# A nanobody against holo-[acyl-carrier-protein] synthase

The target was holo-[acyl-carrier-protein] synthase from the Terrabacteria group.

Target sequence: MKGIGIDIIEIGRIKDAVNNYGEKFLRRVYSPTEIKYCTRQKAYRIPELAVRFAAKEAYSKAMGTGIKGFGRSNRGLEWQDIEIVNNQDGKPHLSFQGKILDNVQVSLSHSRDYAVASVYVES

Starting nanobody, numbered sequentially along the chain: QVKLEESGGGLVQAGGSLRLSCAASERSFKPYFAAWFRQAPGAEREFVAVIVWPVGRGYYADSVKGRFTISRDNAKVTVYLQMNNLKREDTAVYFCAVSPSRNASISEDDYDYWGQGTQVTVSS

A model of the two together, with the target as the first chain:
């Protein structure tokens, strides 16, 4: 194992961000593909948005690069460069700048209150 | 300030088991992550396991996966490491560490509070 990044976030924080900022928040953090995946019958699937938010933070942590904040900080990776894509079996994979990372495993889970993501980087 | 106290270390034969404990001094302290690291003689300190405290899910270094189990007790504010099928290469000083931050990695720098360490020695 070369590295691991783990992130936990309260699902309610993502719900609040969607409620307060809507499309502005979504377009800043998620790709159009991710937004489509996390939308069902005109409603956002908040837990799925939350685990993807956590996965992007976990990836930046595993890589030691950080991710750009919502303030005026320009340090770190761009949110849009990191994408969670699902294969035909539903298994999530991590893409960076359009390329699936074969040496990276991502795990997504959520309970009622929390979303947890882990990013495991192999040597 | 939170103090961490490890216990449960000692001498054990290869194939044996030990359970390490790490208790926090503050009952109200609720970290997001608690972890175990270890340092063998002449080596850098290395990651062993971490638990995501609110949900109880553990993650492990490859060298211990399937043999070690991390767990926690919310009421006692205590993290545990159950070590089974111990090998000579598991000999090290084991340190517990905790982080109040929402994310963590295998880096020591992610953890704000550390115990003093407890020695585990695995003999043949």

All structures and changes in binding described here were computed, not measured.

## The I8 strand and the K61 helix

The first trial made F33H in the binder's CDR1, where phenylalanine packed on the target's I6 and I8. The predicted complex appeared far less stable than that of the incumbent, the best design so far. No reliable pose emerged. Histidine is smaller and more polar, and probably covered the two isoleucines poorly.

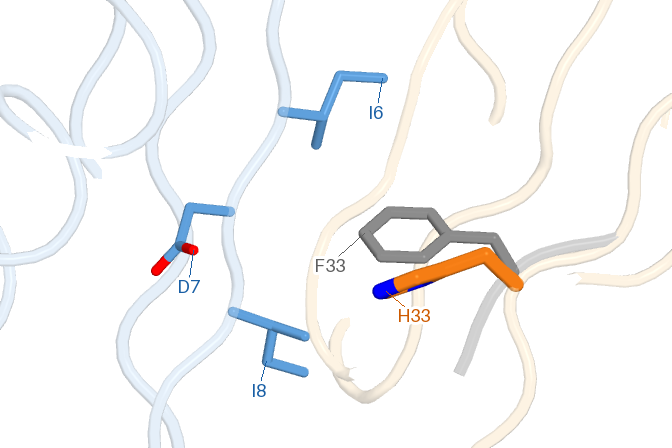
F33H laid onto the earlier pose near target I6, D7 and I8, with the old side chain gray, the new one orange and target residues blue. These views use one predicted model apiece and draw its polar contacts as dashes; the text follows the consensus of the predictions, so the two can differ.

F33Y/S105K changed the same ring along with a CDR3 serine that lay against target K61. According to the prediction, this variant bound far worse than the incumbent. Y33 hydrogen-bonded to the backbone of target I8 but left I6, and the binder's R102 and N103 lost hydrogen bonds to that strand. The hydroxyl may have competed with CDR3, or K105 may have been repelled by K61; the pair could not be separated.

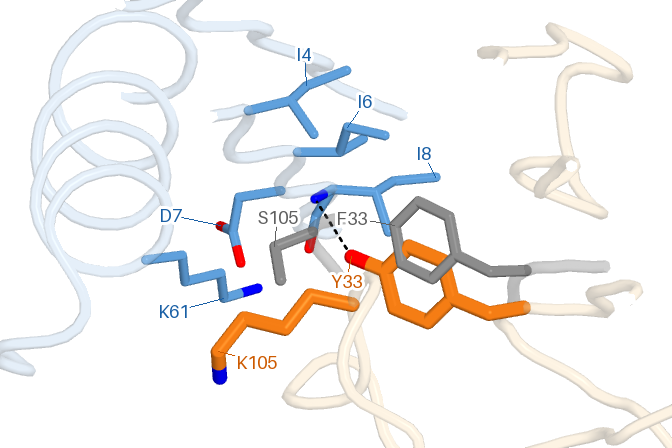
F33Y/S105K with target I4, I6, D7, I8 and K61.

S105T altered only the serine beside target K61. With it in place, the binder was predicted to roughly match the incumbent, which stayed. Threonine also reached target I4, suggesting room for a methyl group but little reward for it.

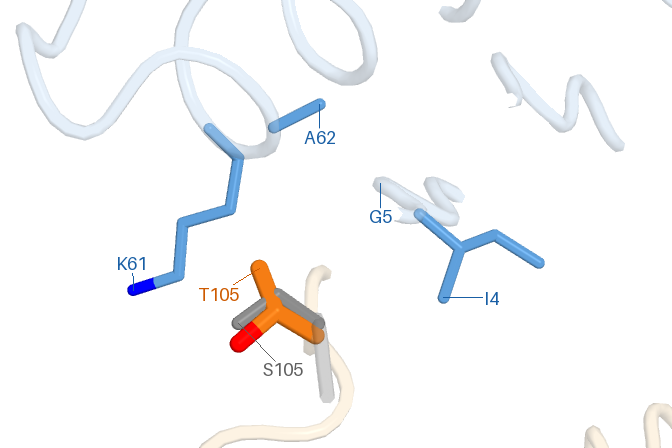
S105T with target I4, G5, K61 and A62.

## The sheet face and the CDR3 loop

R57I/N103T replaced a CDR2 arginine hydrogen-bonded to target S109 and a CDR3 asparagine hydrogen-bonded to target D7. The modelled complex appeared more stable, and this variant became the incumbent. I57 only grazed S109, while T103 packed on D7 and K61. Both hydrogen bonds were thus dispensable. Compact side chains may have cost less to immobilize, though neither mutation could be credited alone.

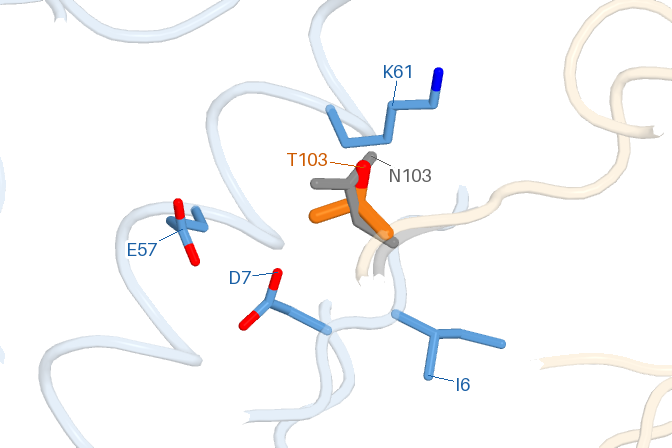
N103T with target I6, D7, E57 and K61.

P54A changed a CDR2 proline resting on target I8 and Y114. The variant was predicted to bind worse than the incumbent. Alanine kept Y114 but lost I8, so the ring probably supplied useful nonpolar surface, and perhaps loop rigidity too.

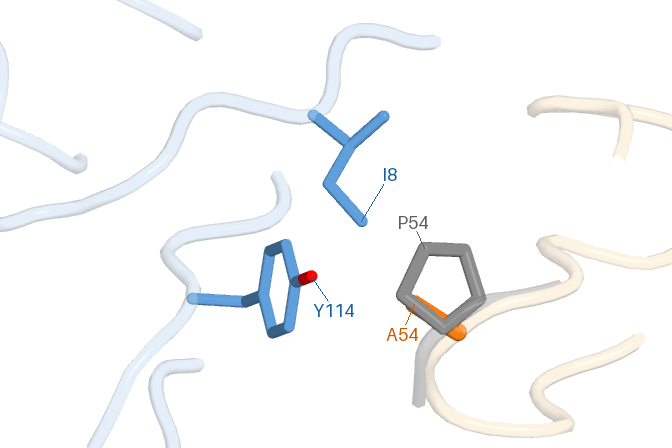
P54A with target I8 and Y114.

D110K reversed the charge of a CDR3 aspartate that formed a salt bridge with target K61. In the prediction, the binder fell far short of the incumbent. Two lysines now lay close together, which likely turned attraction into repulsion.

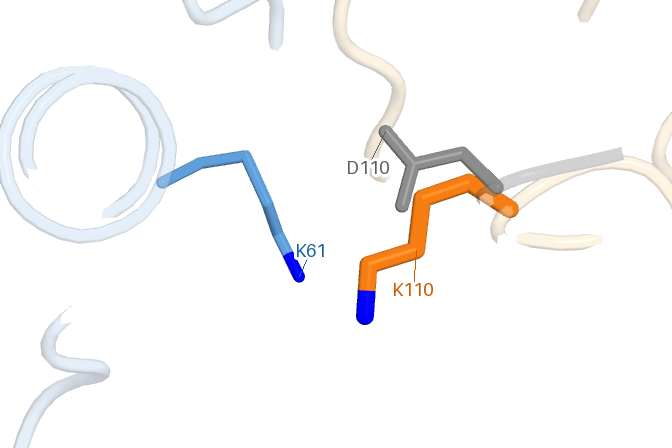
D110K with target K61.

Y59M replaced a CDR2 tyrosine packed on target I6 and S118. The computed complex appeared much less stable than the incumbent's. Methionine kept both contacts and added I4, so lost neighbours at this position did not explain the drop. A flexible chain may have fitted the sheet less well than a flat ring.

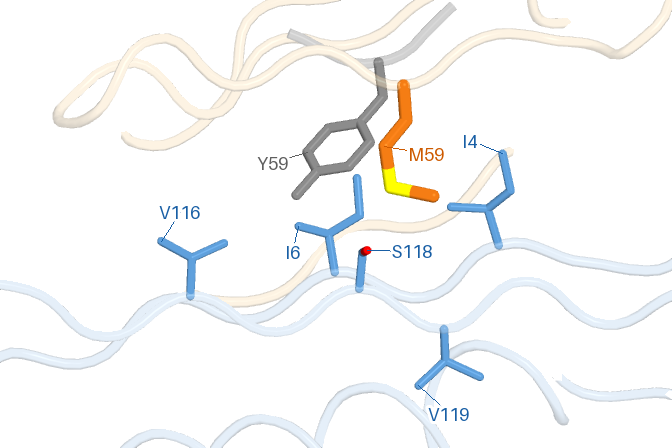
Y59M with target I4, I6, V116, S118 and V119.

Y59L/T103P changed that tyrosine together with the threonine lying on target D7 and K61. Predicted binding was weaker than the incumbent's. L59 kept the tyrosine's partners and P103 added target E57, but the binder's R102 lost its backbone-to-backbone hydrogen bond with target I8. Either the missing aromatic ring or a proline-distorted CDR3 could have been responsible.

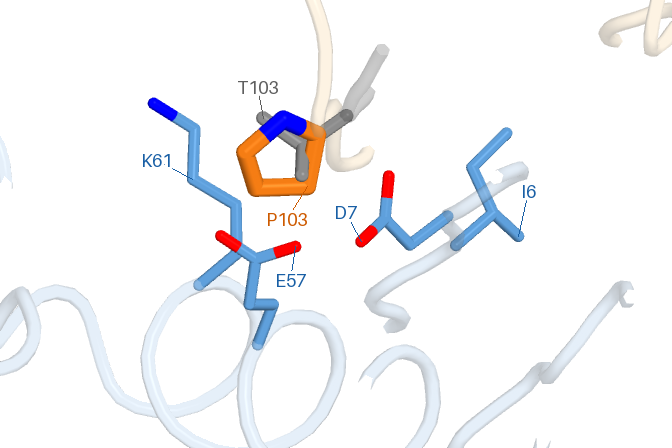
T103P with target I6, D7, E57 and K61.

S105P returned to the serine against target K61. With proline there, the binder was predicted to underperform the incumbent by a wide margin, although P105 touched both I6 and K61. Since threonine had been tolerated, proline's constrained backbone may have disturbed the neighbouring A104, which paired with the backbone of target I6.

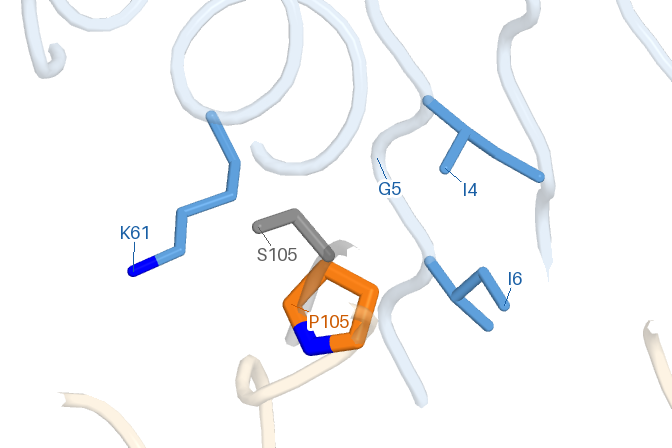
S105P with target I4, G5, I6 and K61.

## CDR3 and the acidic pair D7 and E57

P100L changed a CDR3 proline that had no persistent contact with the target. The predicted complex appeared more stable, and the variant became the incumbent. Leucine made no lasting contact either, so the contacts offered no explanation. An indirect effect on the loop's shape was possible.

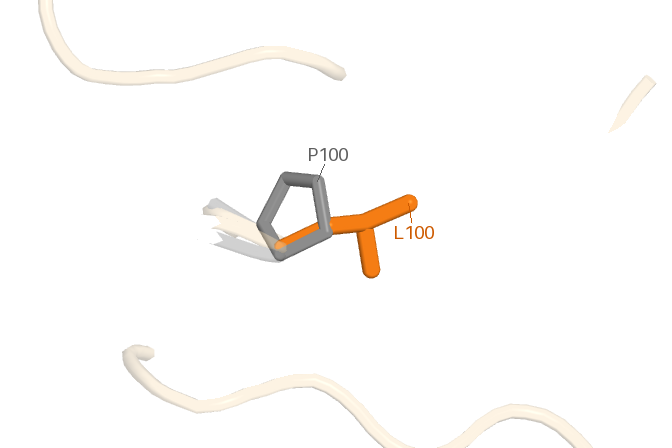
P100L, with no target residue close enough to be drawn.

R102V replaced a CDR3 arginine that formed salt bridges with target D7 and E57, hydrogen-bonded to the I8 backbone and packed on I9, all while near the like-charged R13. The variant was predicted to bind far worse than the incumbent. Valine kept the backbone pairing and packed on I8, but both salt bridges vanished. Their attraction had probably outweighed any repulsion from R13.

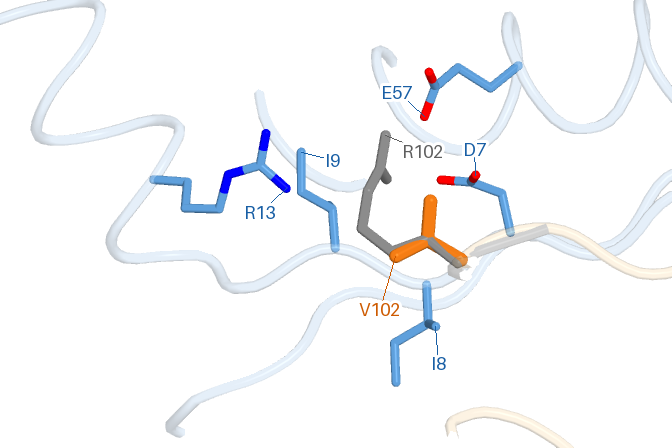
R102V with target D7, I8, I9, R13 and E57.

V52M/R102F changed the same arginine and a CDR2 valine packed on target I8 and V116. The binder was predicted to trail the incumbent by far. It adopted a different pose, with M52 on target F53 and W79, and F102 on target F25, R28 and V29. Losing the arginine may have sufficed to unseat it, although methionine's bulk could have contributed.

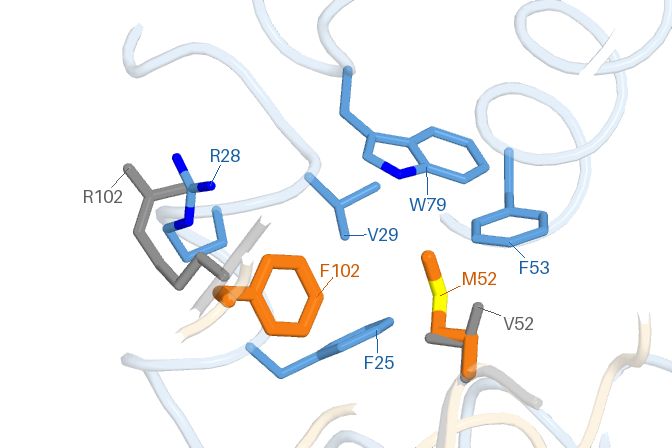
V52M/R102F, with the old binder laid onto the new pose, near target F25, R28, V29, F53 and W79.

## The surface around I4, I6 and K61

Y59F/D110N removed the hydroxyl from the tyrosine, then lying on target I4, I6 and S118, and neutralized the aspartate paired with target K61. The modelled complex appeared less stable than the incumbent's. F59 kept all three contacts, whereas N110 scarcely reached K61. The lost salt bridge was the likelier cause, though this trial did not isolate it.

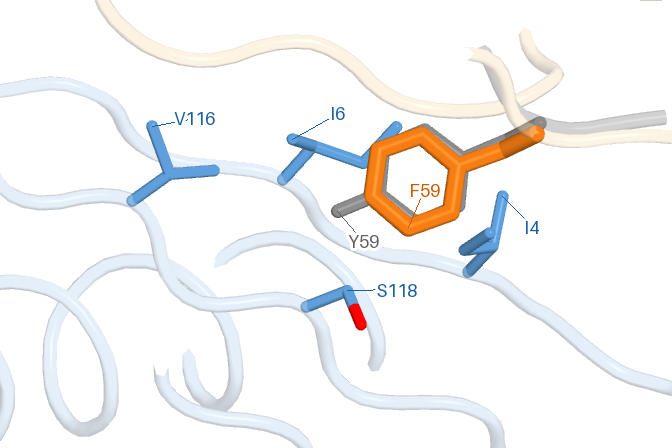
Y59F with target I4, I6, V116 and S118.

I106F enlarged a CDR3 side chain that packed on target I4. The variant was predicted to bind better and became the incumbent. F106 still lay on I4, perhaps covering it more fully. Elsewhere, the binder's Y32 and T103 gained hydrogen bonds to target E10 and D7 respectively, and its I57 reached V116, while Y59 left I4.

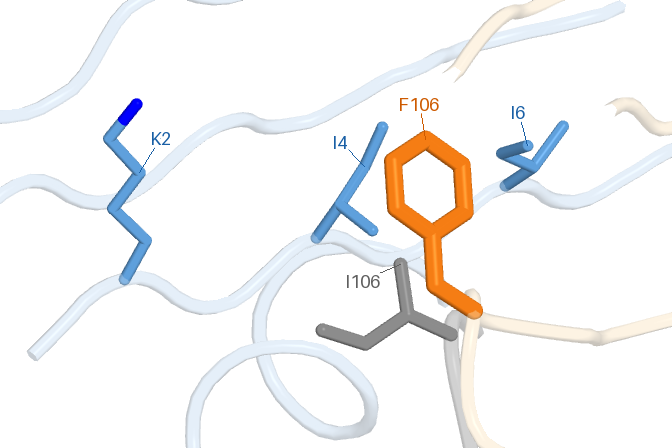
I106F with target K2, I4 and I6.

Y59F was next made alone, at the tyrosine now resting on target I6 and S118. The binder was predicted to be about level with the incumbent, which was retained. Phenylalanine kept both contacts, suggesting that the ring mattered more than the hydroxyl. This also pointed to D110N as the cause of the earlier pair's decline.

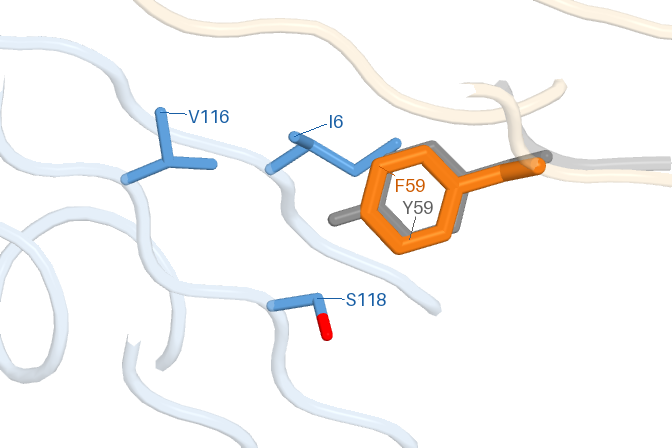
Y59F with target I6, V116 and S118.

## The strand from I6 to E10

T103S trimmed the threonine that hydrogen-bonded to target D7 and packed on D7 and K61. The computed complex appeared about as stable as the incumbent's, and the mutation was not kept. Serine preserved the hydrogen bond and the K61 contact, so the methyl group seemed to add little.

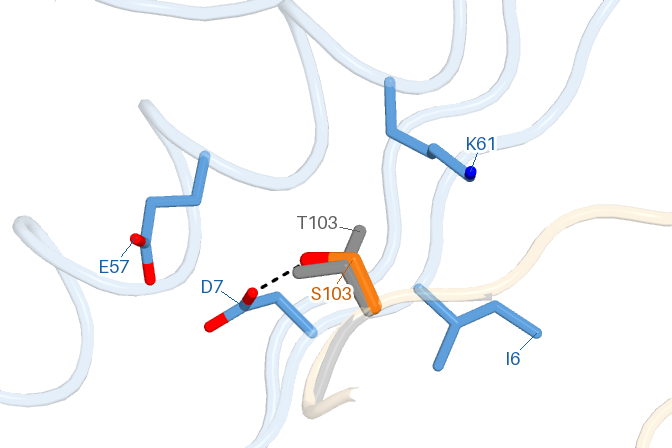
T103S with target I6, D7, E57 and K61.

F33P replaced the CDR1 phenylalanine on target I6 and I8. According to the prediction, the variant bound far worse than the incumbent, and no dependable pose was found. Proline probably could not span both isoleucines and may also have strained the backbone.

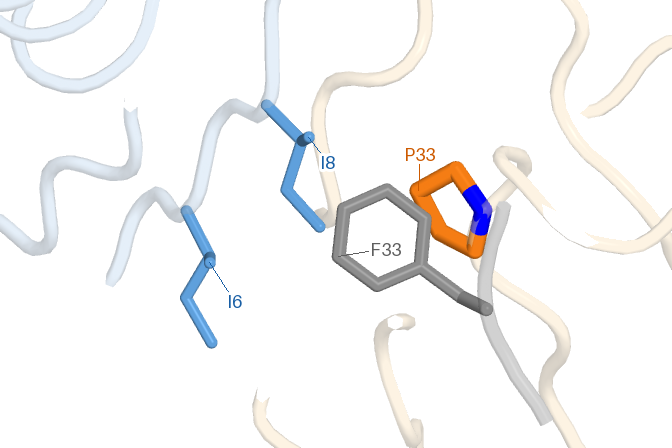
F33P with target I6 and I8.

F33E/R102K changed that phenylalanine and the arginine bridging target D7 and E57. The binder was predicted to fall far below the incumbent, again without a trustworthy pose. A carboxylate would be expected to suit the isoleucines poorly, so the result could not show whether lysine might stand in for arginine.

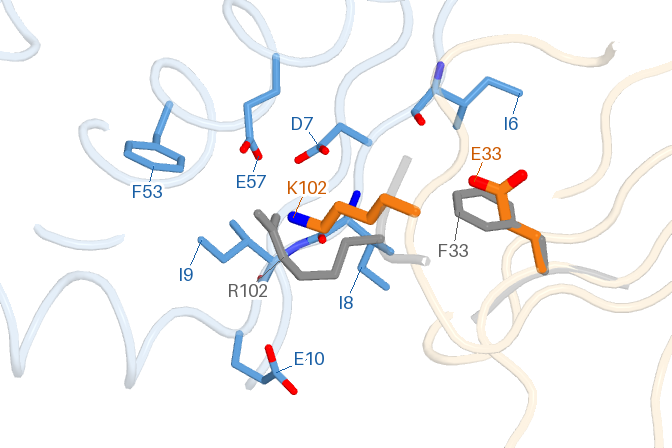
F33E/R102K laid onto the earlier pose near target I6, D7, I8, I9, E10, F53 and E57.

## The interface as a whole

The best design carried R57I/P100L/N103T/I106F. It was predicted to bind far better than the starting nanobody, with a confidently modelled interface.

Final sequence: QVKLEESGGGLVQAGGSLRLSCAASERSFKPYFAAWFRQAPGAEREFVAVIVWPVGIGYYADSVKGRFTISRDNAKVTVYLQMNNLKREDTAVYFCAVSLSRTASFSEDDYDYWGQGTQVTVSS

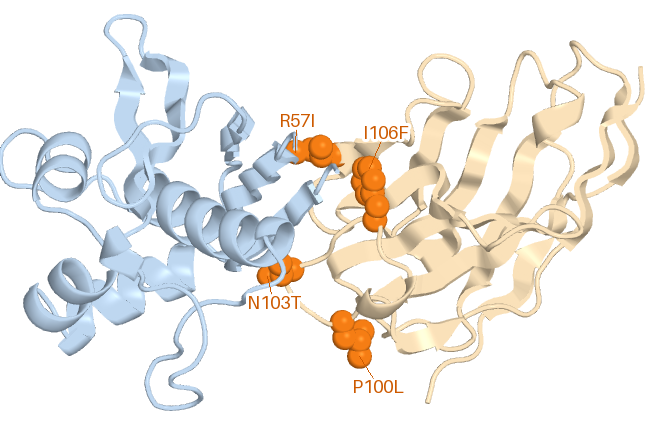
The final complex, with the target pale blue, the binder pale orange and the side chains that differ from the start as orange spheres.

The predictions favored nonpolar cover for the target's sheet. On the binder, that meant phenylalanine at 33 over I6 and I8, proline at 54 against I8 and Y114, an aromatic ring at 59 over I6 and S118, and phenylalanine at 106 on I4. They also favored complementary charges, with R102 facing target D7 and E57 and D110 facing K61, alongside backbone pairing of CDR3 with target I6 and I8.

Serine or threonine served at binder positions 103 and 105. Leucine was preferred to proline at 100, and isoleucine at 57 was supported only together with N103T. The changes to avoid, by these predictions, were polar or small residues at 33, nonaromatic residues at 59, proline at 105, and loss or reversal of the charge at 102 or 110.